Substitutions in a nanobody designed against a DUF736 domain-containing protein

The starting design was a 121-residue nanobody that sat across the strands of its target, a DUF736 domain-containing protein from Alphaproteobacteria. CDR2 supplied much of the packing, with help from CDR1 and the framework, while CDR3 added hydrogen bonds. The structures and outcomes here were all computed rather than measured, so every effect on binding is a prediction.

Target sequence: MNIGTIQSNAQGHLSGSLATVMVAMTFALREVESRNEKAPRFEILTRNTGGAFVQIGALWEKASLESGECYLQGRIDDPSLTRPLPITAFKQNDGSYNVVWSRPRARQRVDAFAPAGQA

Starting nanobody: EVQLVESGGGVVQPGGSLRLSCAASGFTIRYAALYWYRQAAGIERELIASILGSEFIYYVDSVKGRFTISRDNSENTMYLQMNSLRAEDTGLYYCAAERSSSSGGQSERYWGQGTLVTVSS

Backbone model:
């Protein structure tokens, strides 16, 4: 399900928003300049109530095995969250990203058809 | 080597203006979280403004509407435009930057040496 967006400004800075039932927040991406291939592409920061920036996650660049298209994957976590929020960001034609979340599910259900098991 | 150097401080009358600069070397500010702090005599250092990217900007209430933080990535410099200055704005002004470490999840904070702003009544 789509839970947010990431957009670029004229200076190339990326920022975004998330909206869920319990979370309404904005964030900025800090690009990681690293020669380490395993480093994240971006760190996810938001501003706390005192005006300082806090890191709440990171995004790695991945490539789809099927299409070769690049996307971003990572998670958001903070002591105020009950559990980490895994996110995936898919690039749109206009250069923005759609931020999506999917509920993990069992590989199959014992007693019922899983409607999303086809997709 | 990472360095932050503030400049632009000085003596100004109440109601006047100053523009502080924070020039960075050894890293690019484009990807850093950037901050201005001030410290008056006998008081702990106070965060007064911060900027990340172009859209995440914070001001403490006492400076809102009077101070403007900005950045120029091509000059690798952050600015603080201070208008309508008051006696209580007197103090040492420090810039700070936080950048991601290259090896994962740990940020490092760097400080300038400070520039003195005196608003004489």
């Amino acid at each position: 399900m789509n839970i947010g967006t990431i957009q670029s400004n004229a200076q190339g800075h990326l920022s975004g928003s998330l909206a869920t039932v319990m979370v309404a927040m904005t964030f900025a991406l800090r690009e990681v300049e690293s020669r380490n291939e395993k480093a994240p592409r971006f760190e996810i920061l938001t501003r706390n109530t005192g005006g300082a920036f806090v890191q709440i996650g990171a995004l790695w660049e991945k490539a789809s095995l099927e299409s070769g298209e690049c996307y971003l994957q990572g998670r958001i976590d903070d002591p105020s969250l009950t559990r980490p929020l895994p996110i995936t960001a898919f690039k749109q034609n206009d250069g923005s990203y759609n931020v999506v979340w999917s509920r993990p599910r069992a590989r199959q259900r014992v007693d019922a058809f899983a409607p999303a098991g086809q997709a | 080597e990472v360095q932050l150097v503030e400049s632009g401080g000085g003596v100004v009358q109440p109601g006047g203006s100053l523009r502080l600069s924070c020039a960075a070397s050894g890293f690019t500010i484009r990807y850093a979280a950037l901050y201005w702090y001030r410290q008056a005599a006998g008081i702990e250092r106070e965060l007064i403004a911060s900027i990340l990217g172009s859209e995440f900007i914070y001001y403490v209430d006492s400076v809102k509407g009077r101070f403007t933080i900005s950045r120029d990535n091509s000059e690798n410099t952050m600015y603080l435009q201070m208008n309508s200055l008051r006696a209580e704005d007197t103090g040492l002004y420090y810039c700070a930057a936080e950048r991601s470490s290259s090896s994962g999840g740990q940020s490092e904070r760097y400080w300038g040496q400070g520039t003195l702003v005196t608003v004489s009544s």

Numbering runs sequentially along each chain and follows no antibody scheme. The binder's Ala33, Tyr35, Ser50, Leu52 and Phe56 gathered around target Phe53, and its Leu47 and Tyr58 lay against target Gly51. Around this core, binder Ser54, Glu55 and Ser100 hydrogen-bonded to target Asn9, Ser15 and Glu43, respectively. A script chose the substitutions, making each trial from the best design so far, called the baseline.

1. The first trial combined A33Y, I51Y, S54L and E55N. Binder Ala33 had rested on target Phe53, which Ile51 only grazed, and Ser54 and Glu55 had hydrogen-bonded to target Asn9 and Ser15. The result was a large predicted loss. The nanobody could not be placed reliably. Two added rings may have crowded the core, but no single substitution could be blamed.

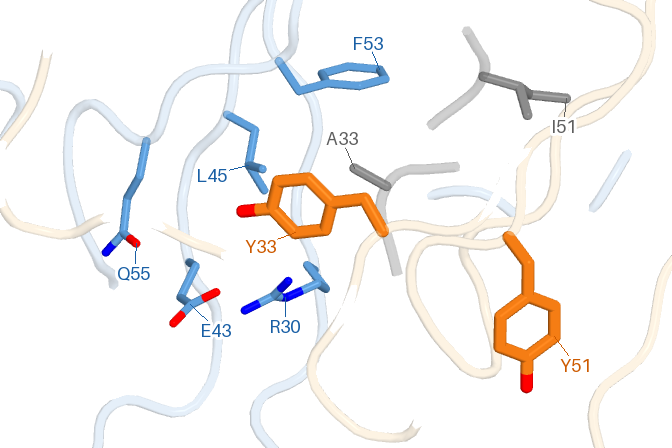
A33Y and I51Y near target Arg30, Leu45 and Phe53, with old side chains in gray, new ones in orange and target residues in blue. Each close-up shows one of several predicted models, with close polar atoms joined by dashes; the text counts only contacts that most of the models share.

2. G53A added a methyl group to a CDR2 glycine that lightly touched target His13. The variant came out far behind in the prediction, with no dependable binding pose. The loop probably needed either the close clearance or the backbone angles that glycine allows.

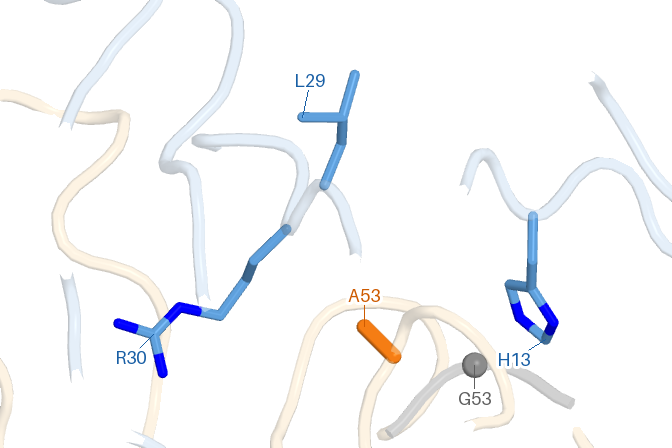
G53A laid onto the earlier design's pose, beside target His13, Leu29 and Arg30.

3. E55N and Y58W changed the glutamate bonded to target Ser15 and the tyrosine lying on target Arg47, Gly50 and Gly51. This was a better predicted binder, and it became the baseline. Trp58 covered the same three residues, while Asn55 only brushed target Asn9. Neighboring CDR2 residues gained contacts with target Gln11, Arg30 and Thr46, although CDR1 lost hydrogen bonds to target Gln11 and Glu31. A broad indole plausibly suited the exposed backbone of the two glycines, but the trial did not separate the substitutions.

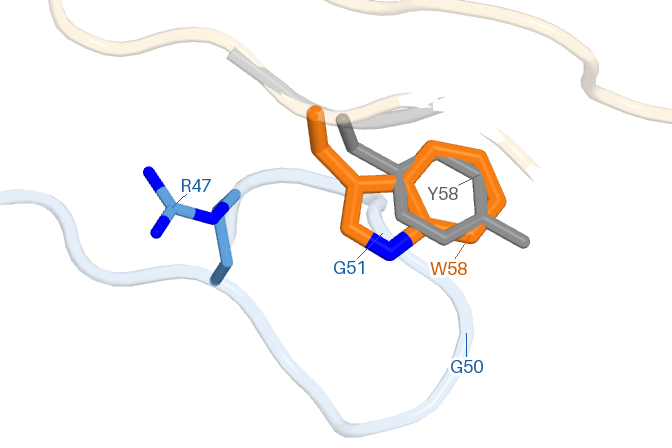
Y58W beside target Arg47, Gly50 and Gly51.

4. I51T, S54K, F56I and R99S came together. Binder Ser54 had bonded to target Asn9 and Gln11, and Phe56 had covered target Thr26 to Ala28, Thr46, Arg47 and Phe53. Ile51 and Arg99 had only skimmed target Phe53 and Arg30, respectively. The predicted loss was large, and no reliable pose emerged. Giving up both a well-packed ring and the serine's hydrogen bonds was a plausible cause.

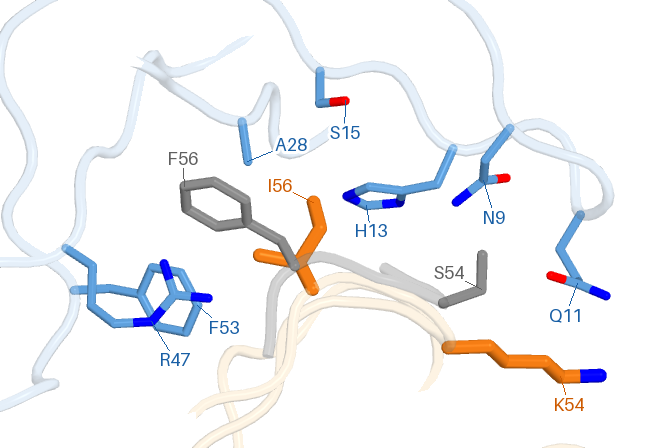
F56I and S54K with target Asn9, Gln11, Ala28, Arg47 and Phe53.

5. F56W enlarged that same ring, which lay on target Thr26 to Ala28 and their neighbors. The variant came out about level in the prediction and was not kept. Trp56 retained most of the packing and reached target Ser15, while the binder lost a salt bridge to target Glu31 and some packing on target Arg30. These changes may have canceled out.

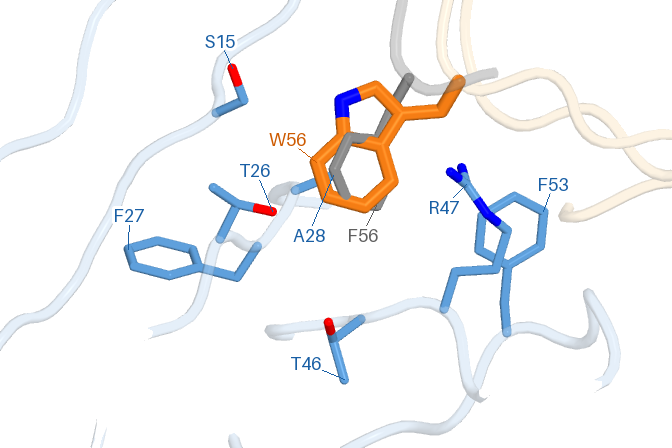
F56W among target Ser15, Thr26, Phe27, Ala28 and Phe53.

6. This trial made A32S, S50T, L52F and S102K. Binder Ser50 had bonded to the backbone of target Gly51 and touched target Phe53, and Leu52 had sat on target Ala28, Arg30, Leu45 and Phe53. Ala32 had grazed target Arg30, and Ser102 had met target Pro40. The combination was a much poorer predicted binder. Without a trustworthy pose, the contacts could not show which change was responsible.

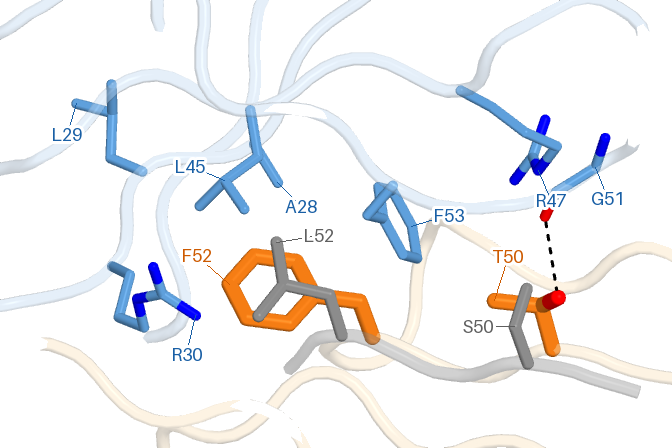
L52F and S50T near target Ala28, Arg30, Leu45, Gly51 and Phe53.

7. S54Q and S100K lengthened two serines, the first bonded to target Asn9 and Gln11, the second bonded to target Glu43 and resting on target Arg30. A large predicted loss followed. Lys100 formed a salt bridge with target Glu43, but Gln54 traded its hydrogen bonds for packing on target Gln11 and His13, and binder Glu98 lost its backbone bond to target Arg30. The longer side chains may have nudged the loops out of position.

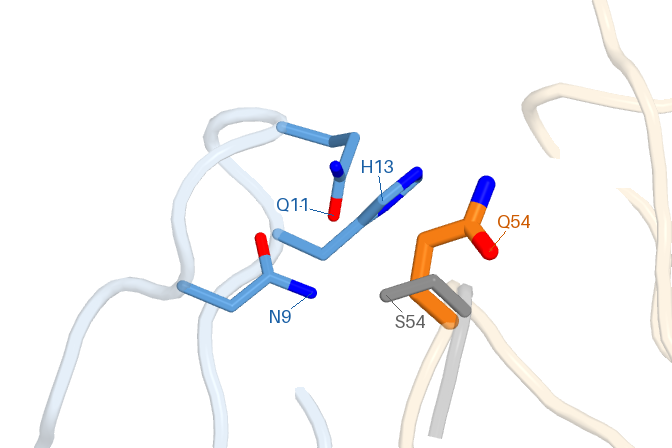
S54Q beside target Asn9, Gln11 and His13.

8. Y31L, N55S, W58Y and S102P were tried together. Binder Tyr31 had lain on target Glu31 and Glu33, Trp58 on target Arg47, Gly50 and Gly51, and Ser102 on target Pro40, while Asn55 just reached target Asn9. In the prediction, this design fell far behind. Leu31 kept both glutamate contacts and Ser55 stayed marginal, but Tyr58 no longer covered target Gly50, and Pro102 left target Pro40. Either loss of packing could have contributed.

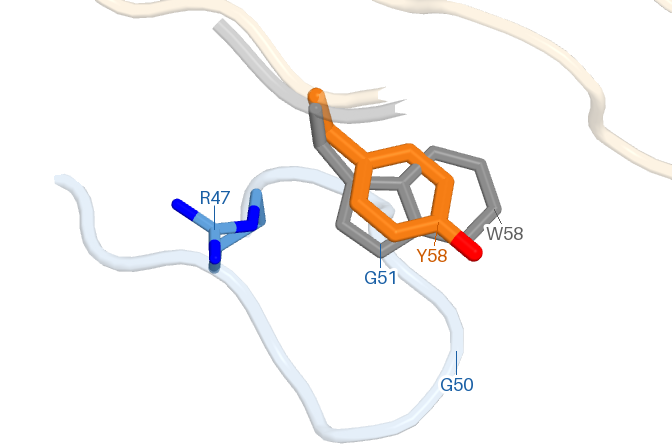
W58Y against target Arg47, Gly50 and Gly51.

9. Next came Y31N, N55D, F56W and S107T. Binder Tyr31 had contacted target Glu31 and Glu33, Asn55 had brushed target Asn9, Phe56 had covered the patch around target Phe27, and Ser107 had no steady partner. The set gave a predicted gain, and all four were carried forward. Asn31 hydrogen-bonded to target Glu33 and Trp56 extended to target Ser15, while Asp55 and Thr107 made only glancing contacts. Since F56W alone had been neutral, the gain probably involved the other changes, perhaps the amide's bond to the glutamate.

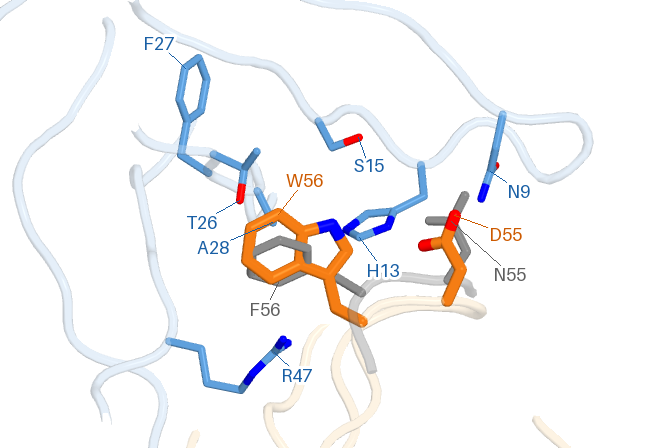
F56W and N55D with target Asn9, His13, Ser15 and Thr26 to Ala28.

10. N31L, A33L, I57Y and S100D touched all three CDRs. Binder Asn31 and Ser100 had bonded to target Glu33 and Glu43, Ala33 had met target Phe53, and Ile57 had skimmed target Arg47. Predicted binding was essentially unchanged, so the baseline stood. Leu31 spread over target Arg30, Glu31 and Glu33, and Leu33 over target Arg30, Leu45 and Phe53. This added packing may have offset the lost bonds to the two glutamates.

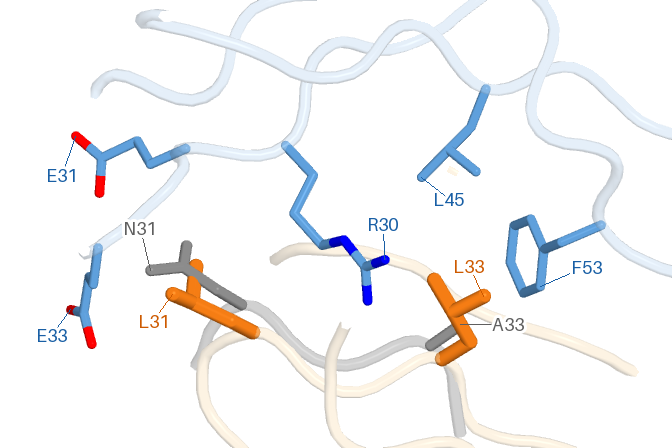
N31L and A33L near target Arg30, Glu31, Glu33, Leu45 and Phe53.

11. L52F, now on its own, replaced a leucine that rested on target Leu45 and Phe53. It came out ahead in the prediction and joined the baseline. Phe52 kept both contacts and also covered target Ala28, Leu29 and Arg30. Binder Trp56 gained a hydrogen bond to target Ser15, and the CDR3 backbone gained bonds to target Ser34 and Glu43. The flat ring probably covered the strand surface more fully than leucine had, which suggested that the loss in trial 6 came from the accompanying substitutions or the earlier background.

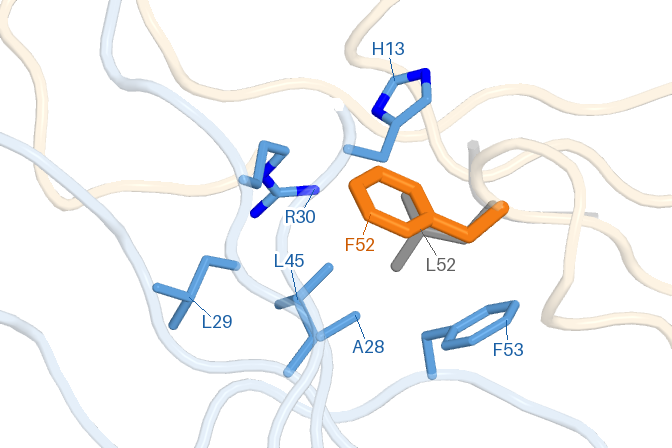
L52F among target Ala28, Leu29, Arg30, Leu45 and Phe53.

12. Y35H, D55T, I57N and G105R were combined. Binder Tyr35 had lain against target Ala52 and Phe53 and bonded to the latter's backbone. Asp55 had bonded to target Asn9 and the Gly105 backbone to target Glu43, while Ile57 had grazed target Arg47. This was a far poorer predicted binder, with no settled pose. Losing the core tyrosine was one likely cause, though an arginine in place of glycine could also have disturbed CDR3.

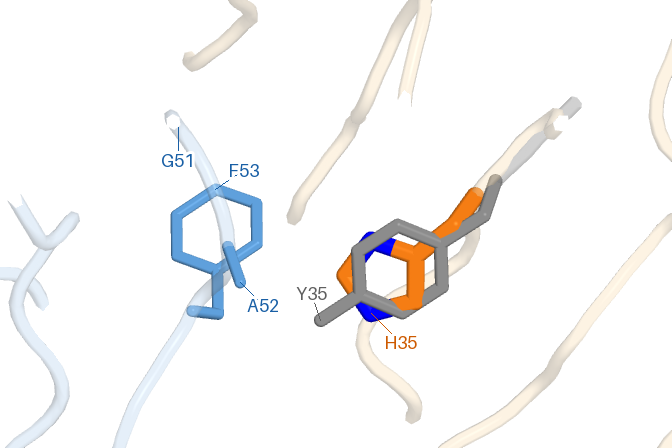
Y35H beside target Gly51, Ala52 and Phe53.

13. Y35K changed only that tyrosine on target Ala52 and Phe53. The predicted loss was large, and the nanobody could not be positioned with confidence. A flexible, charged lysine presumably could not reproduce the ring's packing together with its well-placed hydrogen bond.

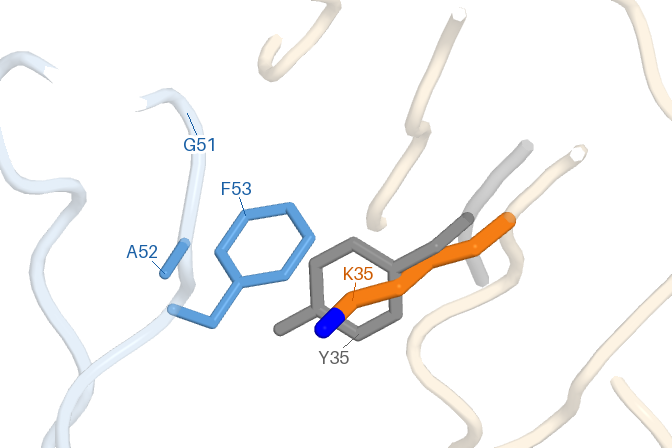
Y35K beside target Gly51, Ala52 and Phe53.

14. W58D put a small acid in place of the indole covering target Arg47, Gly50 and Gly51. The variant finished far behind in the prediction. Asp58 still touched the arginine but formed no salt bridge and left both glycines, and CDR3 lost bonds to target Arg30 and Gln55. This patch appeared to favor a broad, flat surface over an opposite charge.

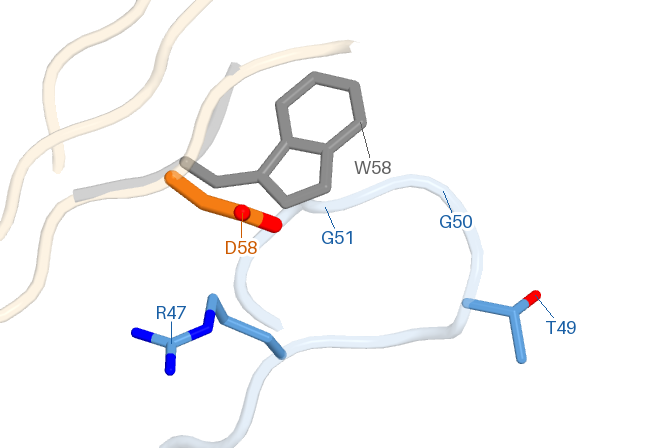
W58D with target Arg47, Thr49, Gly50 and Gly51.

15. S103V altered a CDR3 serine in light contact with target Ser34, Asn36 and Ala39. The prediction hardly moved, and the substitution was not kept. Val103 found no steady partner, so the position probably contributed little to the interface.

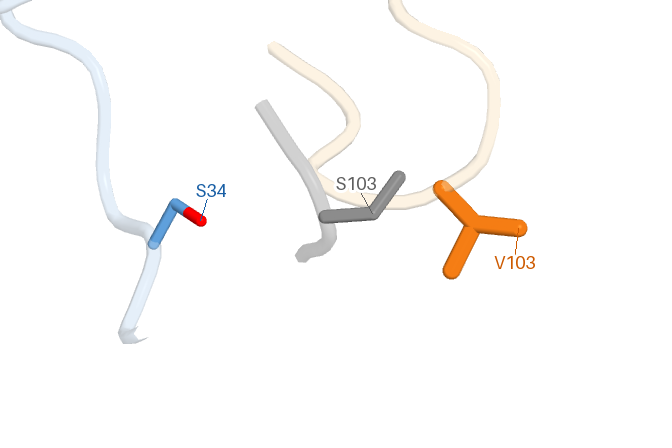
S103V near target Ser34.

16. D55Y came with S103E, G104A and Q106L. Binder Asp55 had bonded to target Asn9, while the three CDR3 residues had only brushed the target around Ser34, Ala39 and Glu43. The outcome was a predicted loss. Tyr55 lay against target Asn9 without the hydrogen bond, and the binder's unchanged Ser102, Gly105 and Thr107 lost bonds to target Ser34, Glu43 and Arg30. Residues with little direct contact may thus have helped shape the loop.

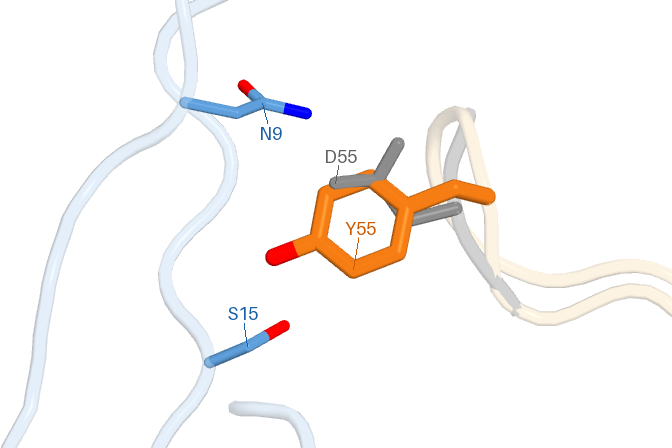
D55Y beside target Asn9 and Ser15.

17. This trial made N31R, A33L, F52Y and S100Y. Binder Asn31 and Ser100 had bonded to target Glu33 and Glu43, Ala33 had touched target Phe53, and Phe52 had spanned target Ala28 to Arg30, Leu45 and Phe53. The design was a much poorer predicted binder. Arg31 formed salt bridges with target Glu31 and Glu33, but Tyr52 lost target Leu29 and Leu45, Tyr100 no longer bonded to target Glu43, and other hydrogen bonds disappeared. A hydroxyl may have fitted poorly at the largely nonpolar site of position 52, though that change was not isolated.

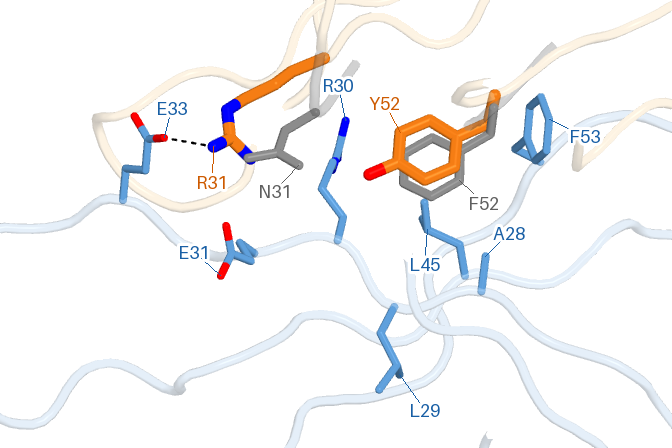
F52Y and N31R with target Ala28 to Glu31, Glu33, Leu45 and Phe53.

18. N31A and W56F shortened the asparagine bonded to target Glu33 and the tryptophan that bonded to target Ser15 and covered target Thr26 to Ala28, Arg47 and Phe53. Together they gave a large predicted loss. Ala31 no longer reached target Glu33, and Phe56 lost target Ser15 and Arg47. The two rings had been about equivalent in trial 5, so either the alanine was costly or the tryptophan mattered more in this background.

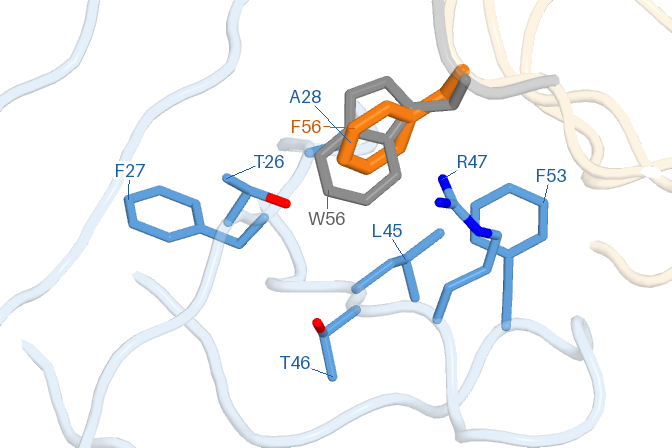
W56F among target Thr26, Phe27, Ala28, Arg47 and Phe53.

The best design overall was the one from trial 11, which differed from the start by Y31N, L52F, E55D, F56W, Y58W and S107T. It was a far better predicted binder than the starting nanobody, and its interface was modeled with confidence.

Final nanobody: EVQLVESGGGVVQPGGSLRLSCAASGFTIRNAALYWYRQAAGIERELIASIFGSDWIWYVDSVKGRFTISRDNSENTMYLQMNSLRAEDTGLYYCAAERSSSSGGQTERYWGQGTLVTVSS

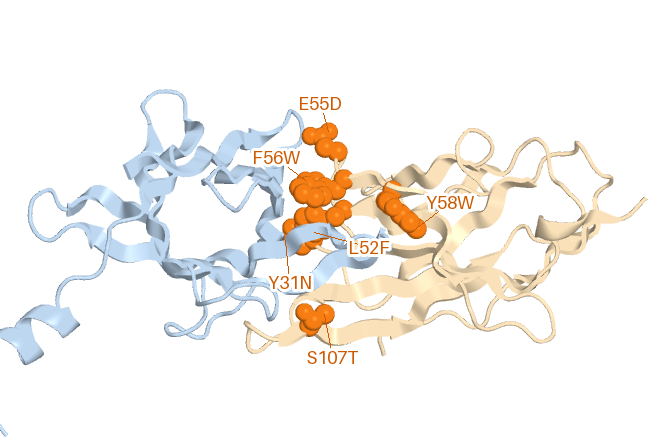
The final complex, with the target in pale blue, the binder in pale orange and the side chains that differ from the start as orange spheres.

The predictions favored a binder with an aromatic core around target Phe53. Single substitutions gave the clearest support to binder Tyr35 on target Ala52 and Phe53, Phe52 across target Ala28 to Arg30 and Leu45, Trp58 over target Arg47, Gly50 and Gly51, and a glycine at binder position 53. Every baseline also had a ring at binder position 56, where tryptophan could bond to target Ser15.

At the rim, where the evidence came from combined substitutions, the predictions favored short polar side chains: binder Asn31 for target Glu33, Ser54 and Asp55 for target Asn9, Ser100 for target Glu43, and Thr107 for target Arg30 and Gln55. They went against charged replacements for the rings at binder positions 35 and 58, and against designs that put long side chains at 54 or 100 or disrupted the CDR3 backbone bonds. New salt bridges did not rescue predicted binding when packing and hydrogen bonds were lost along the way.